The target is an ABM domain-containing protein from Bacteroidota.

Target sequence: MTKKVFAYIWEYIVKEEYMTEFEKVYGPEGDWVQLFRKGKGYFATDLDQDMHSTNRFLTVDYWNTKEDRDNFHKKYSKEFLELDKHCERFTEQERLIGDFDTTMNRYYKM

Starting minibinder sequence: NDDDDDDSDDWDTYFKNKHKFRQYLRQFVTVFKRSKKNGSSDDDAAELRRLKALAVEAHRAEINAVAKILGDGDDLDELLSKYSLPADLELPLQ

Modelled complex:
Amino acid sequence: MTKKVFAYIWEYIVKEEYMTEFEKVYGPEGDWVQLFRKGKGYFATDLDQDMHSTNRFLTVDYWNTKEDRDNFHKKYSKEFLELDKHCERFTEQERLIGDFDTTMNRYYKM
Amino acid sequence: NDDDDDDSDDWDTYFKNKHKFRQYLRQFVTVFKRSKKNGSSDDDAAELRRLKALAVEAHRAEINAVAKILGDGDDLDELLSKYSLPADLELPLQ
């Protein structure tokens, strides 16, 4: 069984002194996920740490559609910008990897 | 020529100029530290002025995109005060 979603992927190079704070804010219980959950069509976020360069992370944010994510940006633009500006202190670099049509077999089992 | 208003252009402008600003700032700090270690030169002073100008331009473009996204184009000065340039760019150039 498969699901098609919109994925948006960022790369971060995190400052060593902010590793714990970054992981808290960007993690599955963090401020970003809490904000995204307010948006219609938000599905999930993965925080991936590179095992060979442990200050390198990817986030993958999943939305049901690109339109849902675009509507989220319109509706919550102030909250997004305030959090994004605050989070700049955690990272040396942030790079958009891209946006994707994603087919996944991710399956929630109760 | 765009037939639809697309807020993604303002967001793309925001992220692009945020990235440029952070790159120019990093380069500025690198050149400044090298100049302090090796003694200042006319070439170093010129490069610091160039990098500062580029960083300031990118920062202003970034914050202008914030104003457009929030719909507060007339409040650019308030946004520039809130998200001010880092003190690193005010280091003495000579």

All structures here are computed, and every verdict on whether a change helps, hurts or leaves binding alone is a prediction rather than a measurement.

With the starting binder as the reference, what do the swaps W11→S, K18→M and Y83→K do?

Result: The mutant is predicted to weaken binding greatly, and no reliable complex emerges. In the reference, W11 of the binder's first helix rests against the target's H73, S77, F80 and L81. K18 forms salt bridges with target D84, E88 and E94, and loop residue Y83 lies against target K85. Losing a large ring and a complementary charge could both be costly, but the swaps' effects cannot be separated.

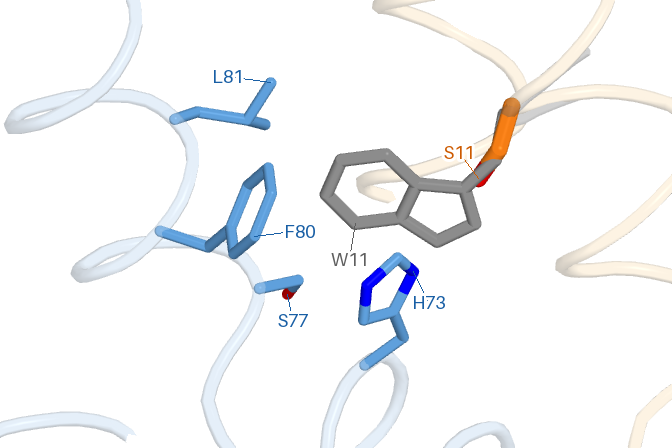
W11→S laid onto the reference pose near target H73, S77, F80 and L81, with the old side chain gray, the new one orange and target residues blue. Each close-up shows one of several predicted models, with close polar atoms joined by dashes; the description keeps to bonds found in a majority of the models.

How do W11→H and R26→S, both in the first helix, fare?

Result: Computed binding goes down. Histidine only grazes target H73 and S77 and loses F80 and L81, suggesting it is too small and polar for this patch. Serine gives up arginine's contact with target Q93 and its hydrogen bond to the E92 backbone.

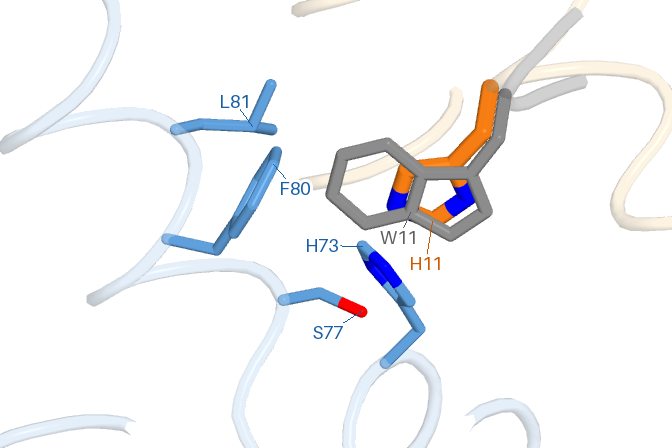
W11→H beside target H73, S77, F80 and L81.

What about D7→E and Y14→H in the first helix, with V66→R in the second?

Result: This mutant scores below the reference. E7 loses aspartate's contact with target K74. H14 still meets target L81, but lacks tyrosine's hydrogen bond to D84 and its contact with K85, which binder Y83 also leaves. R66 touches L81 as valine did, though a charged side chain may suit that leucine less well.

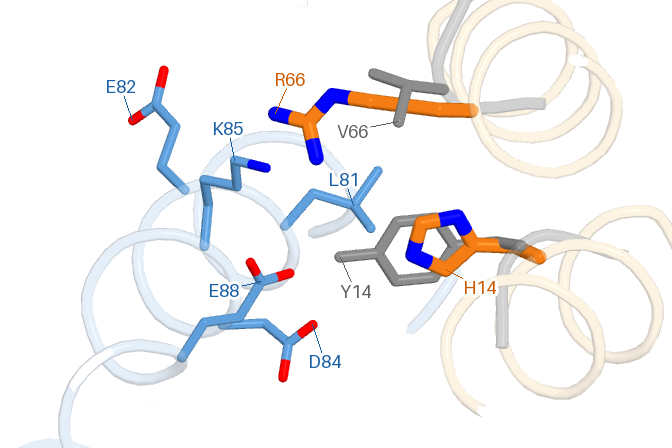
Y14→H and V66→R near target L81, D84 and K85.

Does pairing Y14→K with R26→L change anything?

Result: The pair is predicted to be harmless, and the reference stays. K14 keeps the contact with target L81 and replaces the hydrogen bond to D84 with a salt bridge, so an aromatic ring seems dispensable here. L26 merely brushes target Q93, while binder K82 gains a hold on target K85.

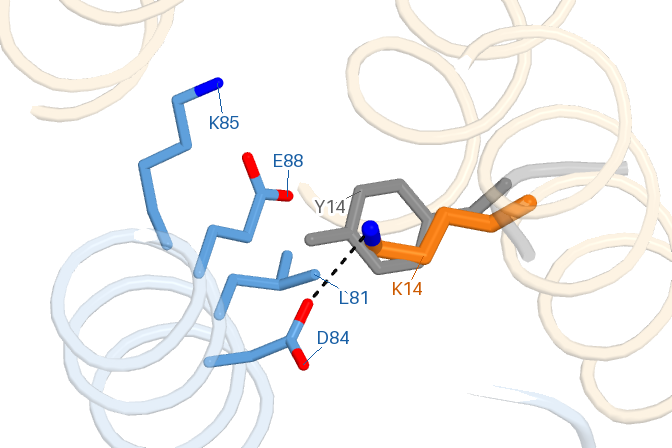
Y14→K near target L81, D84 and K85.

What happens with K18→H, H19→K and I69→H?

Result: The calculation strongly disfavors them and cannot place the binder with confidence. Histidine is shorter than lysine and mostly uncharged, so it probably cannot replace K18's salt bridges. The other swaps remove I69's hydrophobic contact with target L81 and alter a position that only skimmed target E94.

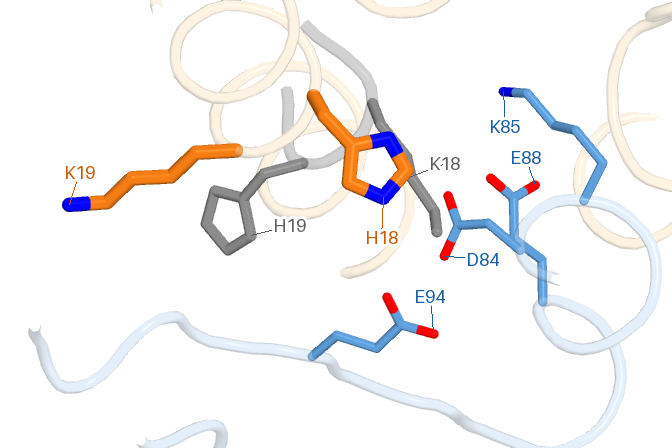
K18→H and H19→K near target D84, E88 and E94.

What is the effect of D9→A, H19→S and Q27→E, all in the first helix?

Result: They are predicted to strengthen binding, and all three enter the new reference. Where histidine hardly reached target E94, the small S19 fits against W10 and hydrogen-bonds to the L96 backbone. Nearby, binder R22 shifts a backbone hydrogen bond from target E88 to E92. Positions 9 and 27 have no lasting target contact before or after, so serine is the likeliest contributor, though it is not tested alone.

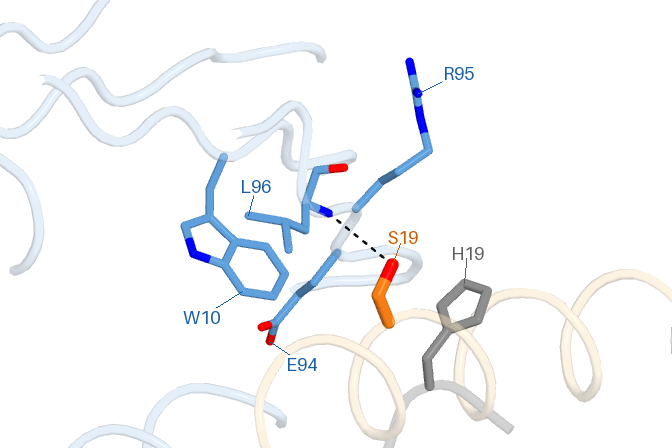
H19→S among target W10, E94, R95 and L96.

How does the binder respond to W11→E, Q23→D and R26→L?

Result: Computed binding falls sharply, leaving no trustworthy pose. Glutamate puts a charge where tryptophan covered the target's hydrophobic F80 and L81, a plausible cause. Q23 and R26 both lay by target Q93, Q23 only loosely, and R26→L was tolerated in an earlier combination.

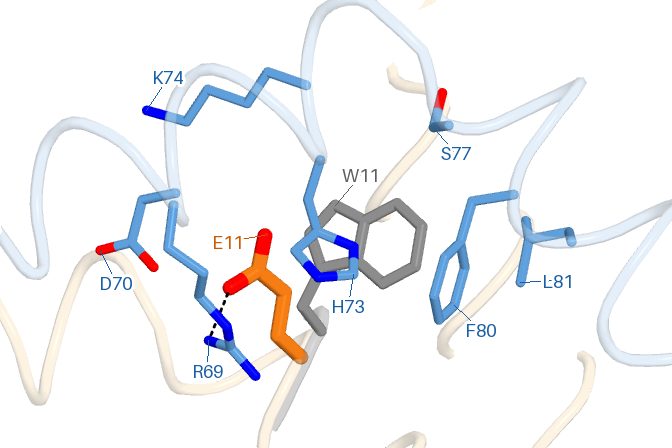
W11→E near target H73, S77, F80 and L81.

What do Q23→T and R26→Y do at neighboring turns of the first helix?

Result: The calculation favors this mutant, which becomes the reference. T23 turns a glancing contact with target Q93 into a hydrogen bond. Y26 lies across both E92 and Q93, where arginine was touching only Q93, and binder S19 now also nestles against target R95 and L96. A short polar group and a flat ring appear to suit this strand, though their shares of the gain are unknown.

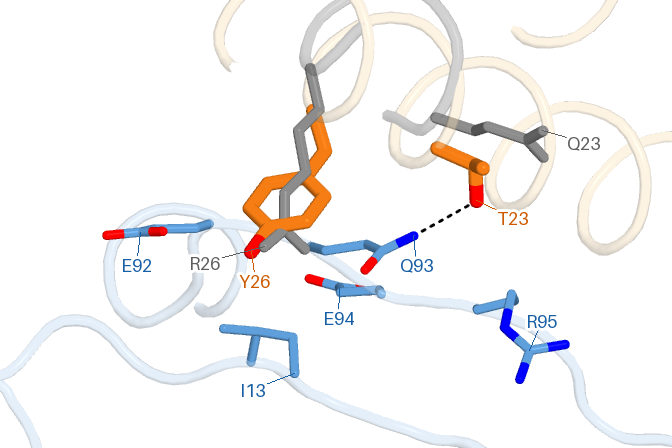
Q23→T and R26→Y along target E92, Q93, E94 and R95.

What comes of S8→K in the first helix and L79→Y in the third?

Result: The mutant scores level with the reference and is not kept. K8 rests on target D70, which serine scarcely reached, and binder D4 gains a salt bridge to target K74. Y79 keeps leucine's contacts with target L81 and K85 but loses E82, and binder K82 lets go of K85. Gains and losses may cancel.

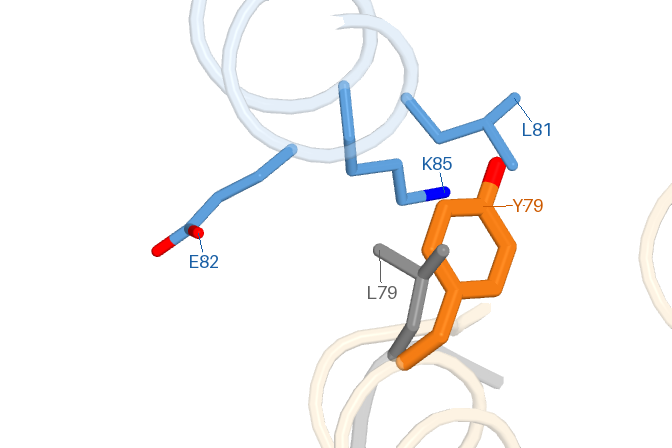
L79→Y beside target L81, E82 and K85.

And if D7→L accompanies S8→K and L79→Y?

Result: Computed binding again holds steady, and the reference is unchanged. L7 leans on target K74, which aspartate only brushes in the reference, and the other changes match the previous mutant's. This extra contact brings no evident benefit.

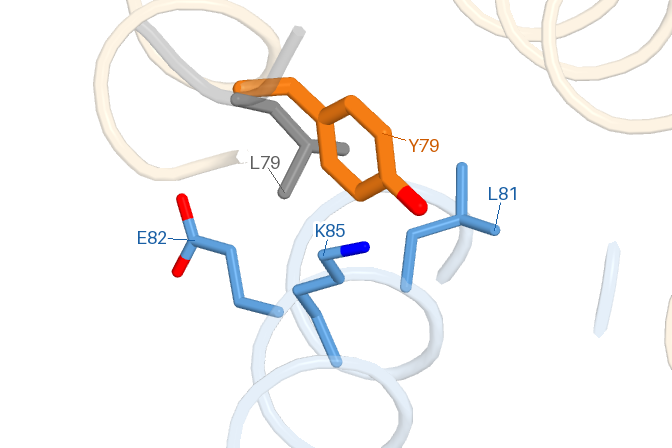
L79→Y, in the mutant carrying D7→L, with target L81, E82 and K85.

What follows from F15→W, V66→T and D75→E, one in each helix?

Result: The combination is predicted to be very harmful. F15 sits among the target's aromatic W10, H73 and F80. The bulkier tryptophan reaches Y8 and R69 but loses F80, suggesting a poorer fit. Polar T66 nearly leaves target L81, and E75 still touches target K78 but without aspartate's salt bridge. Binder K82 also loses target K85.

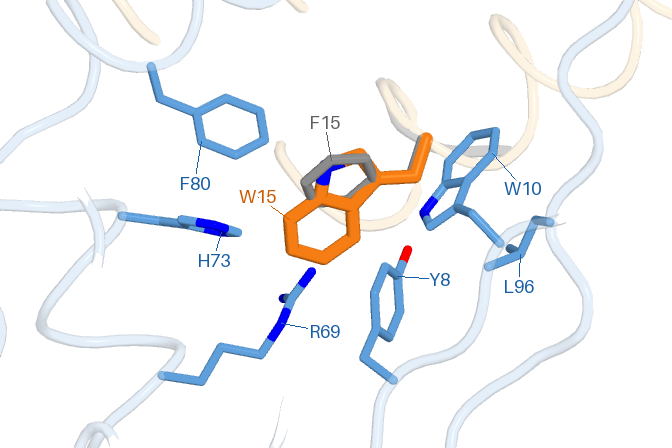
F15→W among target Y8, W10, R69, H73 and F80.

How do F15→Y, T23→I and E62→I compare with the reference?

Result: Together they are predicted to weaken binding. Y15 keeps phenylalanine's partners, adds target Y8 and R69, and hydrogen-bonds to R69 and H73. I62 removes a negative charge from beside target E88. Against these apparent gains, I23 trades the hydrogen bond to target Q93 for contact with R95, and binder L79 slips off target K85. The contacts do not clearly explain the decline.

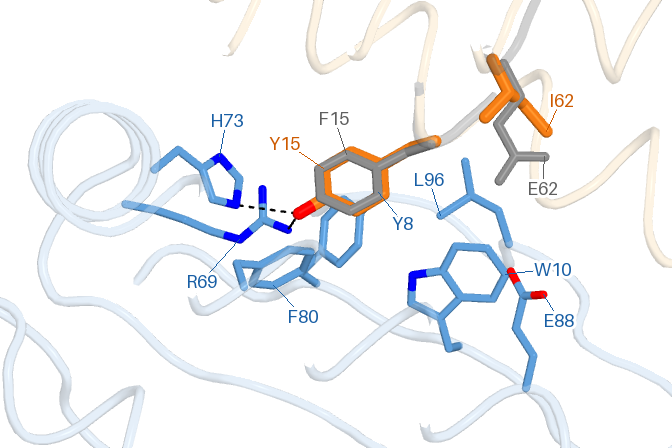
F15→Y and E62→I with target Y8, W10, R69, H73, F80 and E88.

What if the first helix takes S19→V and R22→H?

Result: The mutant scores far below the reference. V19 retains only target W10, losing R95, L96 and the backbone hydrogen bond. H22 still touches target E88 and E94, but lacks arginine's salt bridge to E94 and hydrogen bonds to T91. Binder T23 and D75 also lose their bonds to target Q93 and K78, so much of the polar anchoring seems to go at once.

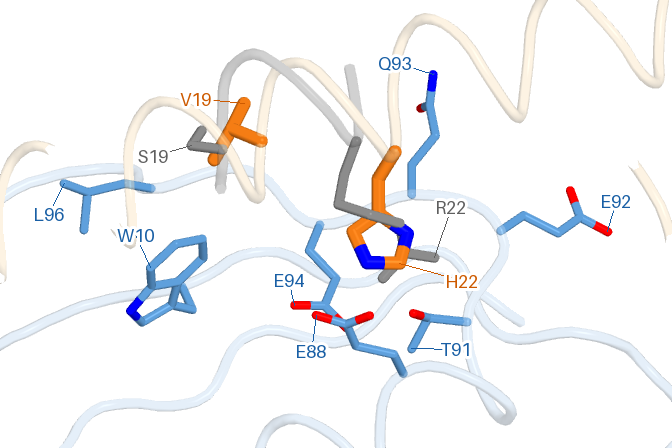
S19→V and R22→H near target W10, E88, T91, E94 and L96.

Where do W11→D, F15→T and K82→Y lead?

Result: Computed binding drops steeply, with no dependable pose. Small polar residues replace both rings that covered target H73 and F80, probably stripping the interface of its hydrophobic center. The third swap alters a residue that held target K85, and its own effect is unknown.

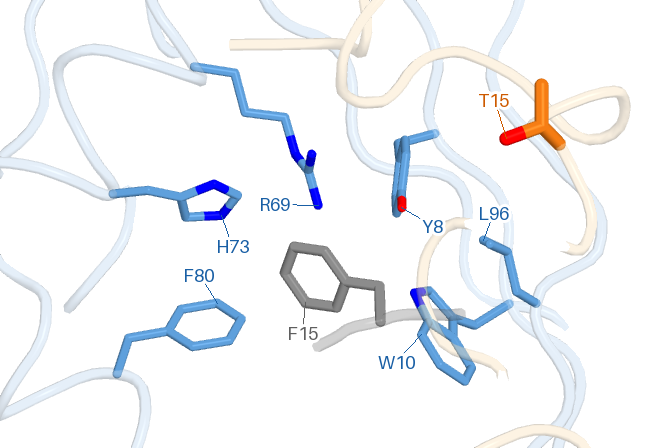
F15→T laid onto the reference pose near target W10, H73 and F80.

What about S19→T, along with the loop swaps D2→P and D74→A?

Result: This set is disfavored by the calculation. T19 keeps target R95 and the hydrogen bond to the L96 backbone, but no longer fits against W10 or L96, perhaps because its extra methyl group crowds the site. Neither loop position contacts the target steadily before or after, although the adjacent binder D75 loses its salt bridge to target K78.

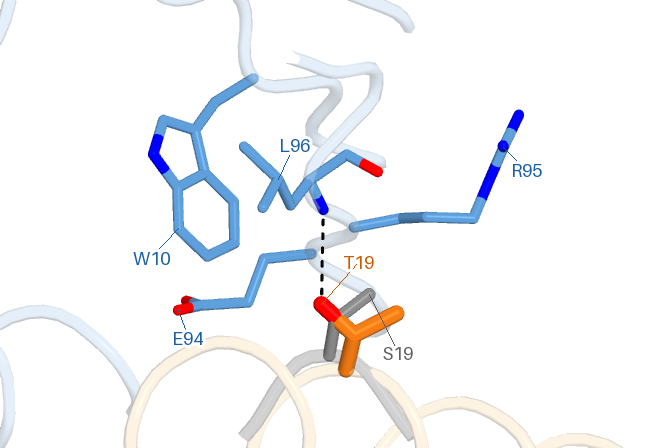
S19→T beside target W10, R95 and L96.

How do Y14→F and R22→Q affect the binder?

Result: Predicted binding goes down. F14 stays on target L81 but has no hydroxyl to bond with D84. Q22 keeps only a contact with target E94, losing the salt bridge, the hydrogen bonds to T91 and the contact with E88. As with histidine, the shorter, neutral side chain appears unable to do arginine's job.

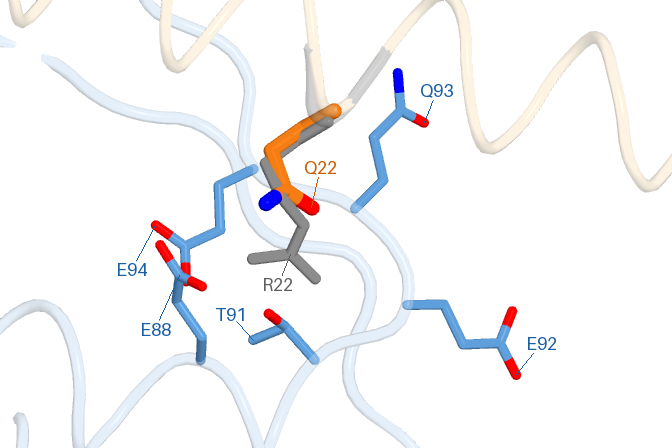
R22→Q near target E88, T91 and E94.

The best design overall carries D9→A, H19→S, Q23→T, R26→Y and Q27→E. It scores above the starting binder, and its interface is predicted with confidence.

Final sequence: NDDDDDDSADWDTYFKNKSKFRTYLYEFVTVFKRSKKNGSSDDDAAELRRLKALAVEAHRAEINAVAKILGDGDDLDELLSKYSLPADLELPLQ

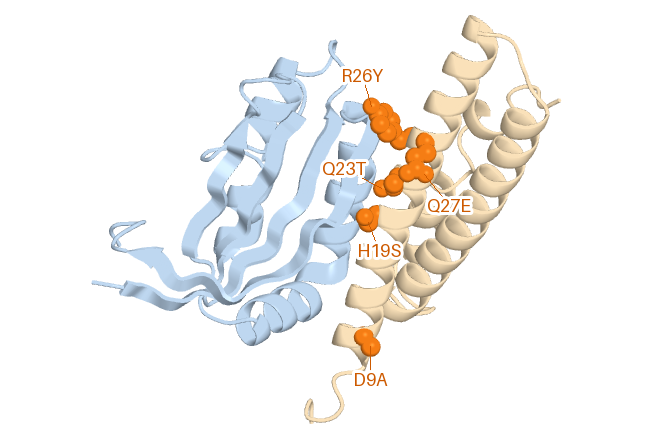
The whole final complex, with the target pale blue, the binder pale orange and side chains that differ from the start as orange spheres.

So what does this target want from a binder? Since swaps always came in groups, the lessons are inferences. The predictions favor a first helix with a hydrophobic center, W11 and F15, covering target W10, H73, F80 and L81. Beside it they favor long positive side chains, K18 and R22, for the target's acidic D84, E88 and E94, and a residue at 14 that can bond to D84, such as tyrosine or lysine. Along the target's strand they favor a small serine at 19, threonine at 23 and tyrosine at 26. In support, binder V66, I69, L70 and L79 surround target L81, and D75 pairs with target K78.

The predictions argue against small or charged residues at 11, replacing phenylalanine at 15, removing the charge at 18 or 22, branched side chains at 19, and polar residues at 66 or 69. Extra contacts from positions 7 and 8 bring no clear computed gain.